# Shaping a minibinder for an MmcQ/YjbR family protein

The target is a bacterial MmcQ/YjbR family DNA-binding protein.

Target sequence: MARAGRCRCRPGRVQAGCRVSARGSPPLDRALVNLSTARRLALSLPDVTEEDHHGRPSFRVRGRIFATVPDQEHLNIFIEPMDVDGVVRLDPDVFAPVMWGQEVKGVRVHLPRASSVMVRDLLTAAWRRKAPKRGR

Starting binder: SVEIIDRQMRRAAAEVKSMMRSKEYGKAAHFLDFMFKILLREAARAAELRERYEELEALREEVRRAQ

Predicted complex (target, then binder):
Amino acid sequence: MARAGRCRCRPGRVQAGCRVSARGSPPLDRALVNLSTARRLALSLPDVTEEDHHGRPSFRVRGRIFATVPDQEHLNIFIEPMDVDGVVRLDPDVFAPVMWGQEVKGVRVHLPRASSVMVRDLLTAAWRRKAPKRGR
Amino acid sequence: SVEIIDRQMRRAAAEVKSMMRSKEYGKAAHFLDFMFKILLREAARAAELRERYEELEALREEVRRAQ
């Protein structure tokens, strides 16, 4: 390992002259989204809170819900209904419509197959729909 | 992740072409604006996606001219 002076160990840890990939295996093979990452992305938006919704997490801006977590591998994101069909057609293995009754309300994202960039951008779009128009 | 985005960009192009065949130019323009906001903020930096990016940009211009 090329550790000549560029040690990637955590500071303050051991030593041994440095590390090799002291962090052995990466947590995942790819920088893919898990629920913890999705939660962090949602909470990075202004004025967002996480609140319980029937035993599952929800993300709200000023009380208005823009995303929910139906299970450990999925995120519902309430983007403009007219955009949902297009998003689903981009990748049906990742995206499916969310229905409330017979109305399309958003897109369900299969997190292990999604990219963090797309999840962040979909969350931003949904947040913008529900955020106060001015400030906040 | 690049493979996922590449597939999504190819499907986006196919959807736009379908909307153009149906003369739904406003719908195609709206769809492309959404896709550029979602897919292409980061994808423009990946060399592996350059050809797809150029294809979508060309379609966006074509839609604009058809409007």

Every structure and binding outcome here is a computational prediction, with nothing measured in the lab.

## The binder's helix 2 face and its neighbours

Binder E15 rests against target R89, M35 against target L90, and R41 forms a salt bridge with target D121. Is binding preserved, improved or reduced by E15S, M35R and R41Q?

Result: Reduced, in the prediction. The mutant finds no reliable pose, so the starting design remains the baseline. Placing a charged arginine against the target's greasy L90 may be costly, though the substitutions cannot be judged separately.

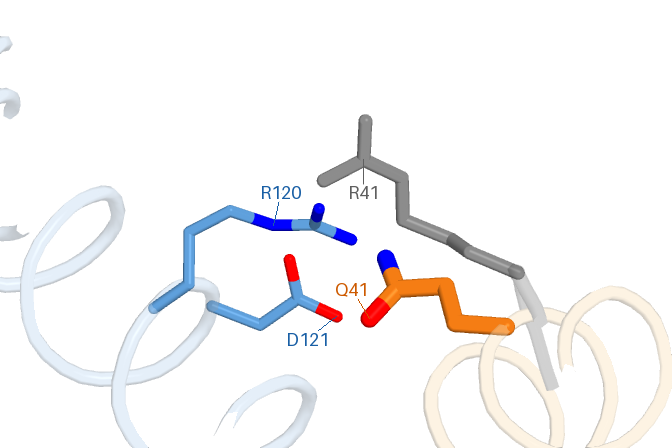
R41Q overlaid on the baseline pose near target R120 and D121, with the old side chain gray, the new one orange and target residues blue. The close-ups each come from a single predicted structure, whose polar contacts are dashed; a bond that most other predictions lack is treated as absent in the text.

Binder F31 covers target G86 and L90, while E42 touches target V117 and pairs with R120. Does binding survive F31M and E42L intact?

Result: No, it is predicted to weaken, and the binder's placement becomes uncertain. Losing a flat ring over glycine, losing a charge pair, or both could explain it.

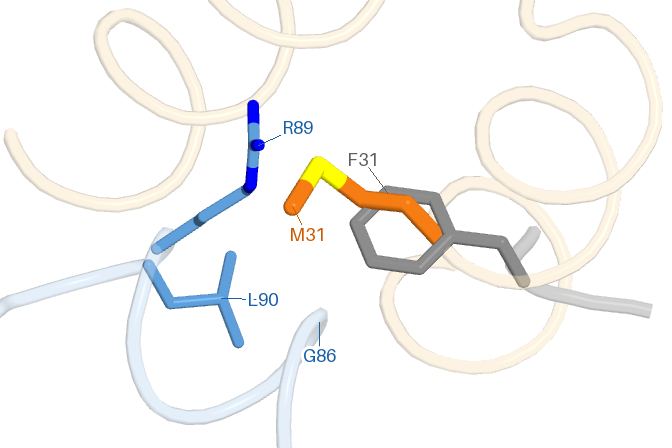
F31M beside target G86, R89 and L90.

Binder I4 grazes target R113, H30 touches target M82 and hydrogen-bonds to D83, and L39 meets target M118. Claim: I4E, H30D and L39F make a better binder than the baseline. Agree or disagree?

Result: Disagree; modelled binding is worse, with no dependable pose. Aspartate may be repelled by target D83, and phenylalanine may crowd the space leucine filled.

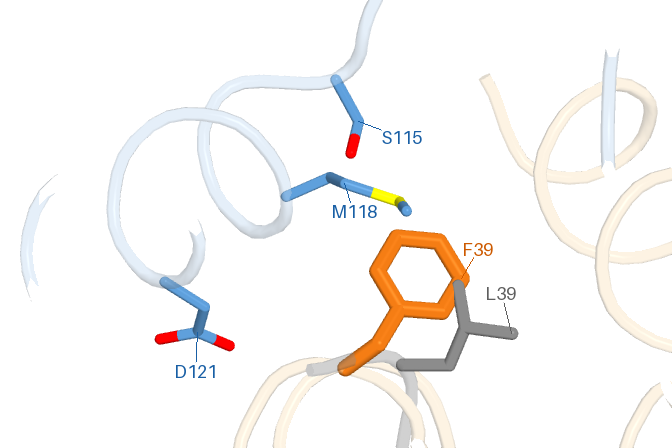
L39F overlaid on the baseline pose near target S115, M118 and D121.

Binder I38 nestles among target M118, D121 and L122, while E15 and R41 meet target R89 and D121, respectively. Is the E15D, I38F, R41M mutant worth synthesizing for tighter binding?

Result: No, it is expected to bind worse. No convincing complex emerges. One possibility is that a rigid ring fits poorly in isoleucine's niche.

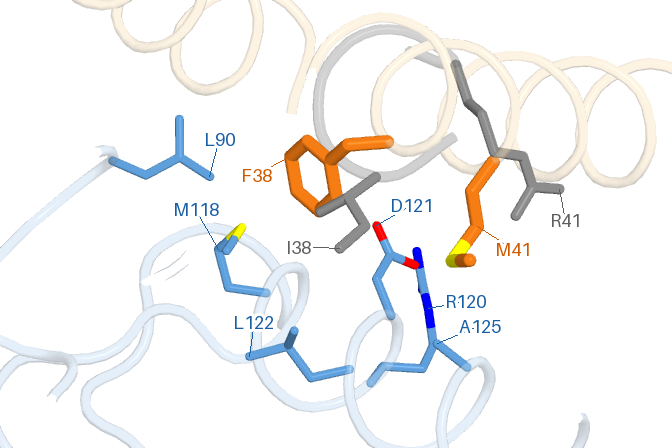
I38F and R41M with target L90, M118, R120, D121, L122 and A125.

Binder R7 pairs with target D91, Q8 skims target L90, D91, F95 and M118, and F34 lies on target D83 and V87. Does the R7E, Q8N, F34P mutant retain, exceed or fall short of baseline binding?

Result: It falls short in the prediction and has no settled pose. Glutamate probably repels target D91, while proline removes an aromatic contact and may distort the middle of helix 2.

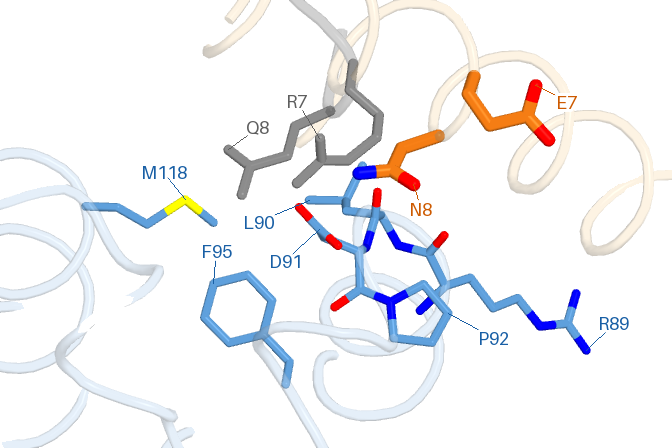
Q8N and R7E overlaid on the baseline pose near target R89, L90, D91, P92, F95 and M118.

## Helix 1 and the rim of the interface

Binder S1 only brushes target S115, and Q8 sits loosely by target L90, D91, F95 and M118. What happens to binding with S1M and Q8Y?

Result: Predicted binding improves, making this the new baseline. M1 reaches target L28, while Y8 presses against the patch glutamine only skimmed and hydrogen-bonds to target D91. Tyrosine plausibly suits this mixed surface because it combines a broad nonpolar ring with a polar tip, though M1 may also contribute.

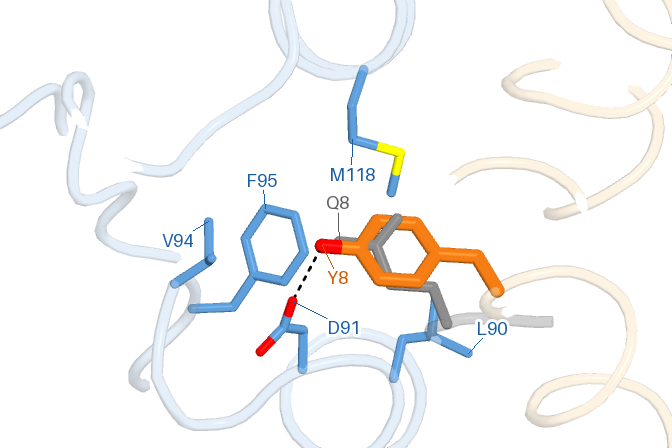
Q8Y among target L90, D91, V94, F95 and M118.

Neither binder S22 nor K37 keeps a steady contact with the target. Do S22A and K37Q preserve, improve or reduce binding?

Result: Computed binding is greatly improved, and both substitutions join the baseline. Neither new residue engages the target. Elsewhere, binder V2 and I5 gain contact with target V117 and F31 with target V87, while R7 loses its salt bridge. The effect looks indirect, perhaps through alanine's preference for helices or reduced positive charge near target R128.

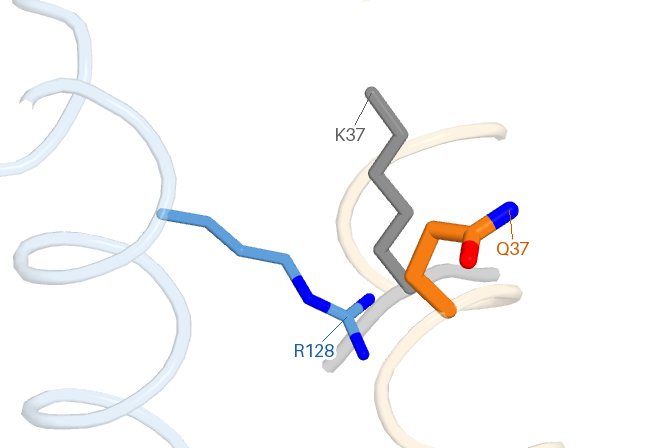
K37Q near target R128.

Binder S18 has no lasting target contact, while R45 leans on the like-charged target R120 and pairs with D121. Does binding come through S18R and R45K intact?

Result: No, it weakens in the model. R18 lands near target R89, another positive charge. K45 stays near target R120 but loses the packing and salt bridge, perhaps because lysine lacks arginine's reach and broad tip. Binder V2, K27 and F31 also lose contacts with target V117, D85 and L90, respectively.

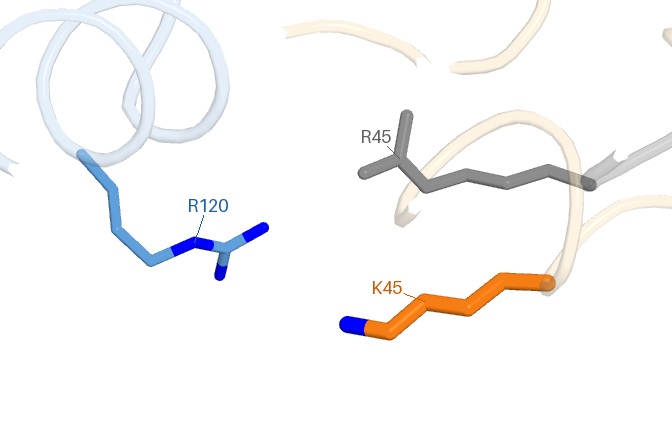
R45K near target R120, with the old binder overlaid on the new pose.

Binder R10 and S18 both lack a regular partner on the target. Claim: R10K with S18R beats the baseline. Agree or disagree?

Result: Disagree; predicted binding is about equal, and the baseline stays. R18 again approaches target R89, and binder E15 nears the like-charged target D85. Since S18R is tolerated here, R45K is the likelier cause of the previous loss.

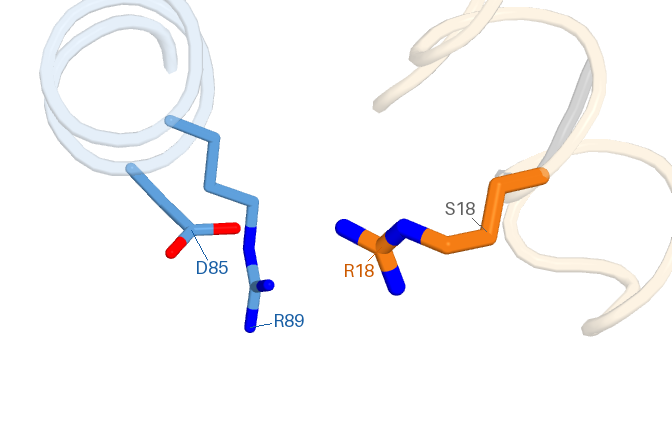
S18R near target D85 and R89.

Binder H30 touches target E80 and M82 and hydrogen-bonds to D83, while R45 engages target R120 and D121. Is the H30R, R45P mutant worth making for tighter binding?

Result: No, it is predicted to bind worse. R30 keeps target M82 and forms a salt bridge with D83, but P45 loses touch. The pose shifts, restoring binder R7's salt bridge while breaking K27's and pulling V2 and I5 off target V117. Losing R45's contacts may outweigh any gain.

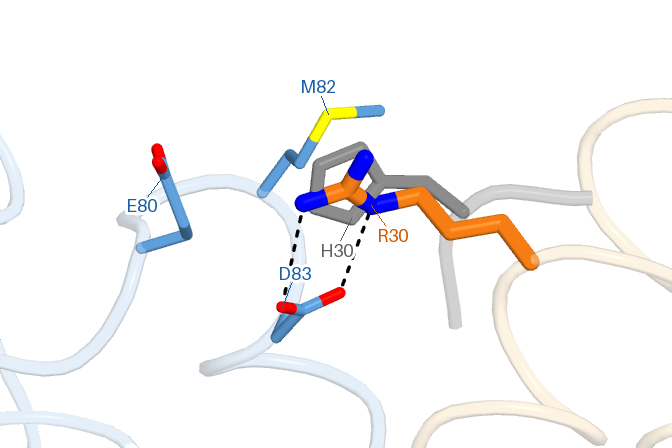
H30R beside target E80, M82 and D83.

Binder V2 touches target V117, and Y8 covers target L90, D91, F95 and M118. Does the V2I, Y8L mutant retain, exceed or fall short of baseline binding?

Result: Its computed binding falls short. The pose moves, I2 loses contact, and L8 keeps only target M118. Leucine probably cannot span the patch, and its side chain offers no hydrogen bond.

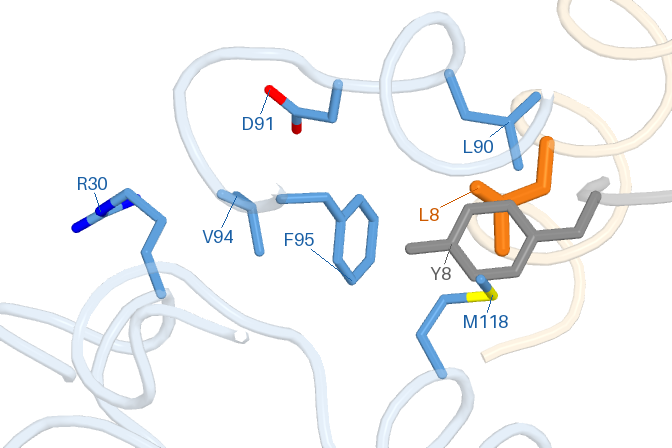
Y8L among target R30, L90, D91, V94, F95 and M118.

Binder R41 holds target D121 through a salt bridge and a backbone hydrogen bond, touches target T124 and lies near the positive R128. Binder S18 and A46 have no stable contacts. What happens with S18R, R41P and A46H?

Result: Binding is predicted to improve, and this mutant becomes the baseline. P41 and H46 make no steady contact, and R18 sits near target R89. In a shifted pose, binder R7 regains target D91 and I38 meets target L122, while binder V2, I4 and I5 lose their packing. Repositioning, or relief from repulsion by target R128, may compensate for R41's lost bonds.

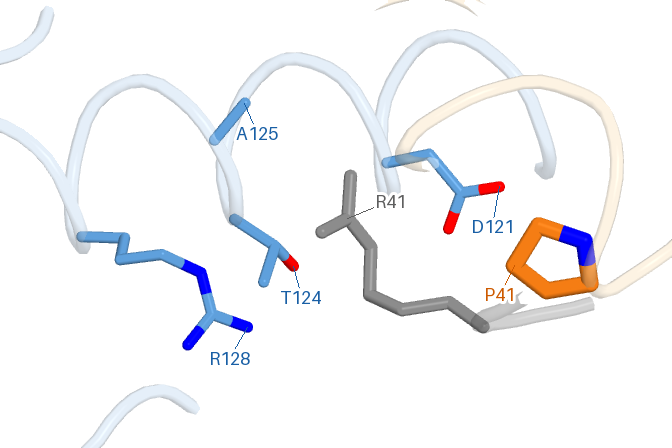
R41P near target D121, T124, A125 and R128.

## Both helices along the target's M82 to M118 surface

Binder A12 lightly brushes target L90, and F31 now rests on target D83 and G86. Is binding preserved, improved or reduced after A12V and F31R?

Result: Sharply reduced, according to the model, with no trustworthy pose. Flexible, charged arginine may be a poor replacement for a ring lying over glycine, and valine may crowd or destabilize helix 1.

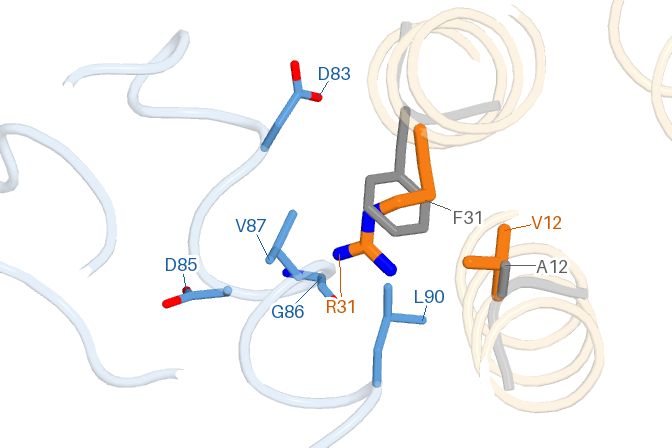
F31R and A12V overlaid on the baseline pose near target D83, D85, G86, V87 and L90.

Binder K27 now just grazes target M82, while L39 sits against target M118. Does binding survive K27E and L39P intact?

Result: No, predicted binding weakens greatly, and no clear pose remains. Proline at 39 probably sacrifices a hydrophobic contact and disturbs the helix where it meets the target, although K27E may share the blame.

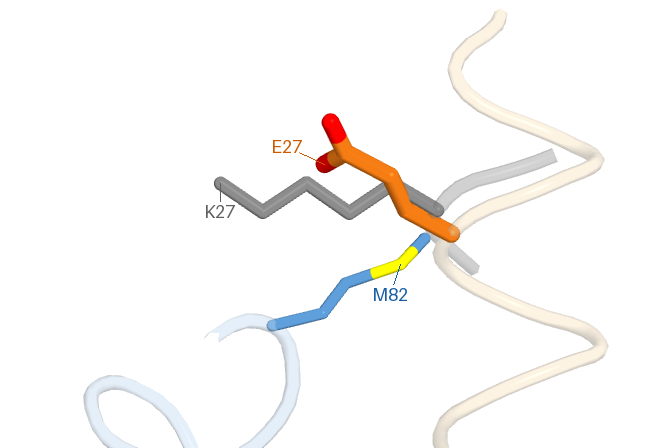
K27E near target M82.

Binder Y8 still covers its patch and hydrogen-bonds to target D91, while R18 neighbours target R89. Claim: reverting both, with Y8Q and R18S, improves on the baseline. Agree or disagree?

Result: Disagree; modelled binding is far worse. Q8 keeps only target L90, and S18 has no steady partner. Binder R11 gains a salt bridge to target D91, but I38 leaves target L122. Losing the tyrosine is the likeliest cause, since position 18 seemed to matter little alongside R10K.

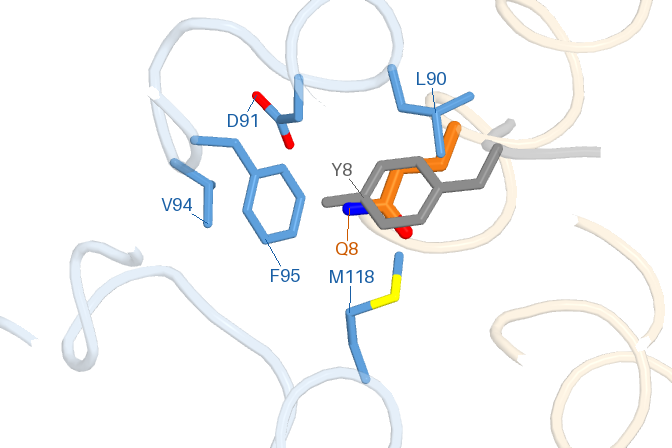
Y8Q among target L90, D91, V94, F95 and M118.

Binder I4, in helix 1, and A47, at the start of helix 3, have no persistent target contacts. Is the I4T, A47P mutant worth synthesizing for tighter binding?

Result: Yes, likely worth it: predicted binding improves, and both substitutions enter the baseline. Neither new residue engages the target, so contacts do not explain the gain. Proline often fits at the start of a helix and might steady the fold.

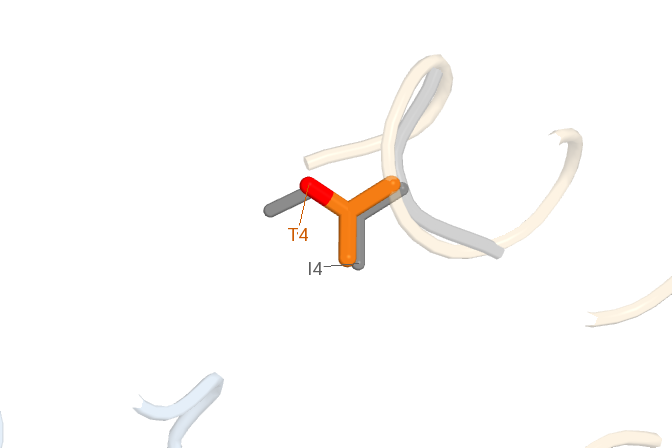
I4T, with no target residue close enough to draw.

Binder R7 pairs with target D91, Y8 covers target L90, D91, F95 and M118, and E42 touches target V117. Does the R7Y, Y8M, E42F mutant retain, exceed or fall short of baseline binding?

Result: It falls far short in the prediction. Y7 merely skims target L90, M8 packs only against that leucine, and F42 stays on target V117. Binder I5, R11 and R18 gain contacts, while M1, I38 and L39 lose some. Giving up the ring at 8 and the polar bonds to target D91 probably outweighs the gains.

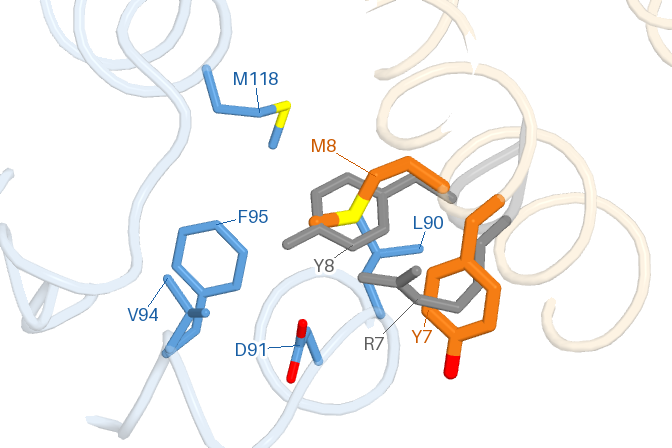
Y8M and R7Y among target L90, D91, V94, F95 and M118.

## What this target wants from a binder

The best design is the baseline reached with I4T and A47P, which also carries S1M, Q8Y, S18R, S22A, K37Q, R41P and A46H. It is predicted to bind far better than the start, with a confidently modelled interface.

Final binder: MVETIDRYMRRAAAEVKRMMRAKEYGKAAHFLDFMFQILLPEAARHPELRERYEELEALREEVRRAQ

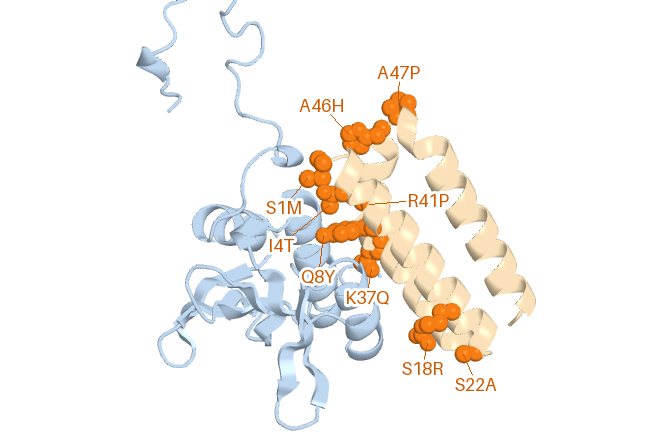
The final complex, with the target pale blue, the binder pale orange and side chains that differ from the start as orange spheres.

The predictions favor tyrosine at binder position 8, spanning target L90, F95 and M118 while hydrogen-bonding to D91. Mutants replacing it with leucine, glutamine or methionine all fare worse. Long charged side chains complete helix 1: R7 pairs with target D91, R11 hydrogen-bonds to the backbone of target L90, and E15 pairs with target R89.

On helix 2, they favor keeping H30 as a hydrogen-bond partner for target D83, aromatic F31 and F34 over target G86 and V87, and nonpolar M35, I38 and L39 against target L90, L122 and M118. Binder M1 and E42 both touch target V117.

They disfavor mutants with arginine at binder 31 or 35, acids facing target D83 or D91, proline at binder 34 or 39, or replacements for binder R45. Proline at 41 and 47 accompanies gains, however, and positions without direct contacts are worth exploring. Because every mutant combines substitutions, these preferences for single positions remain inferences.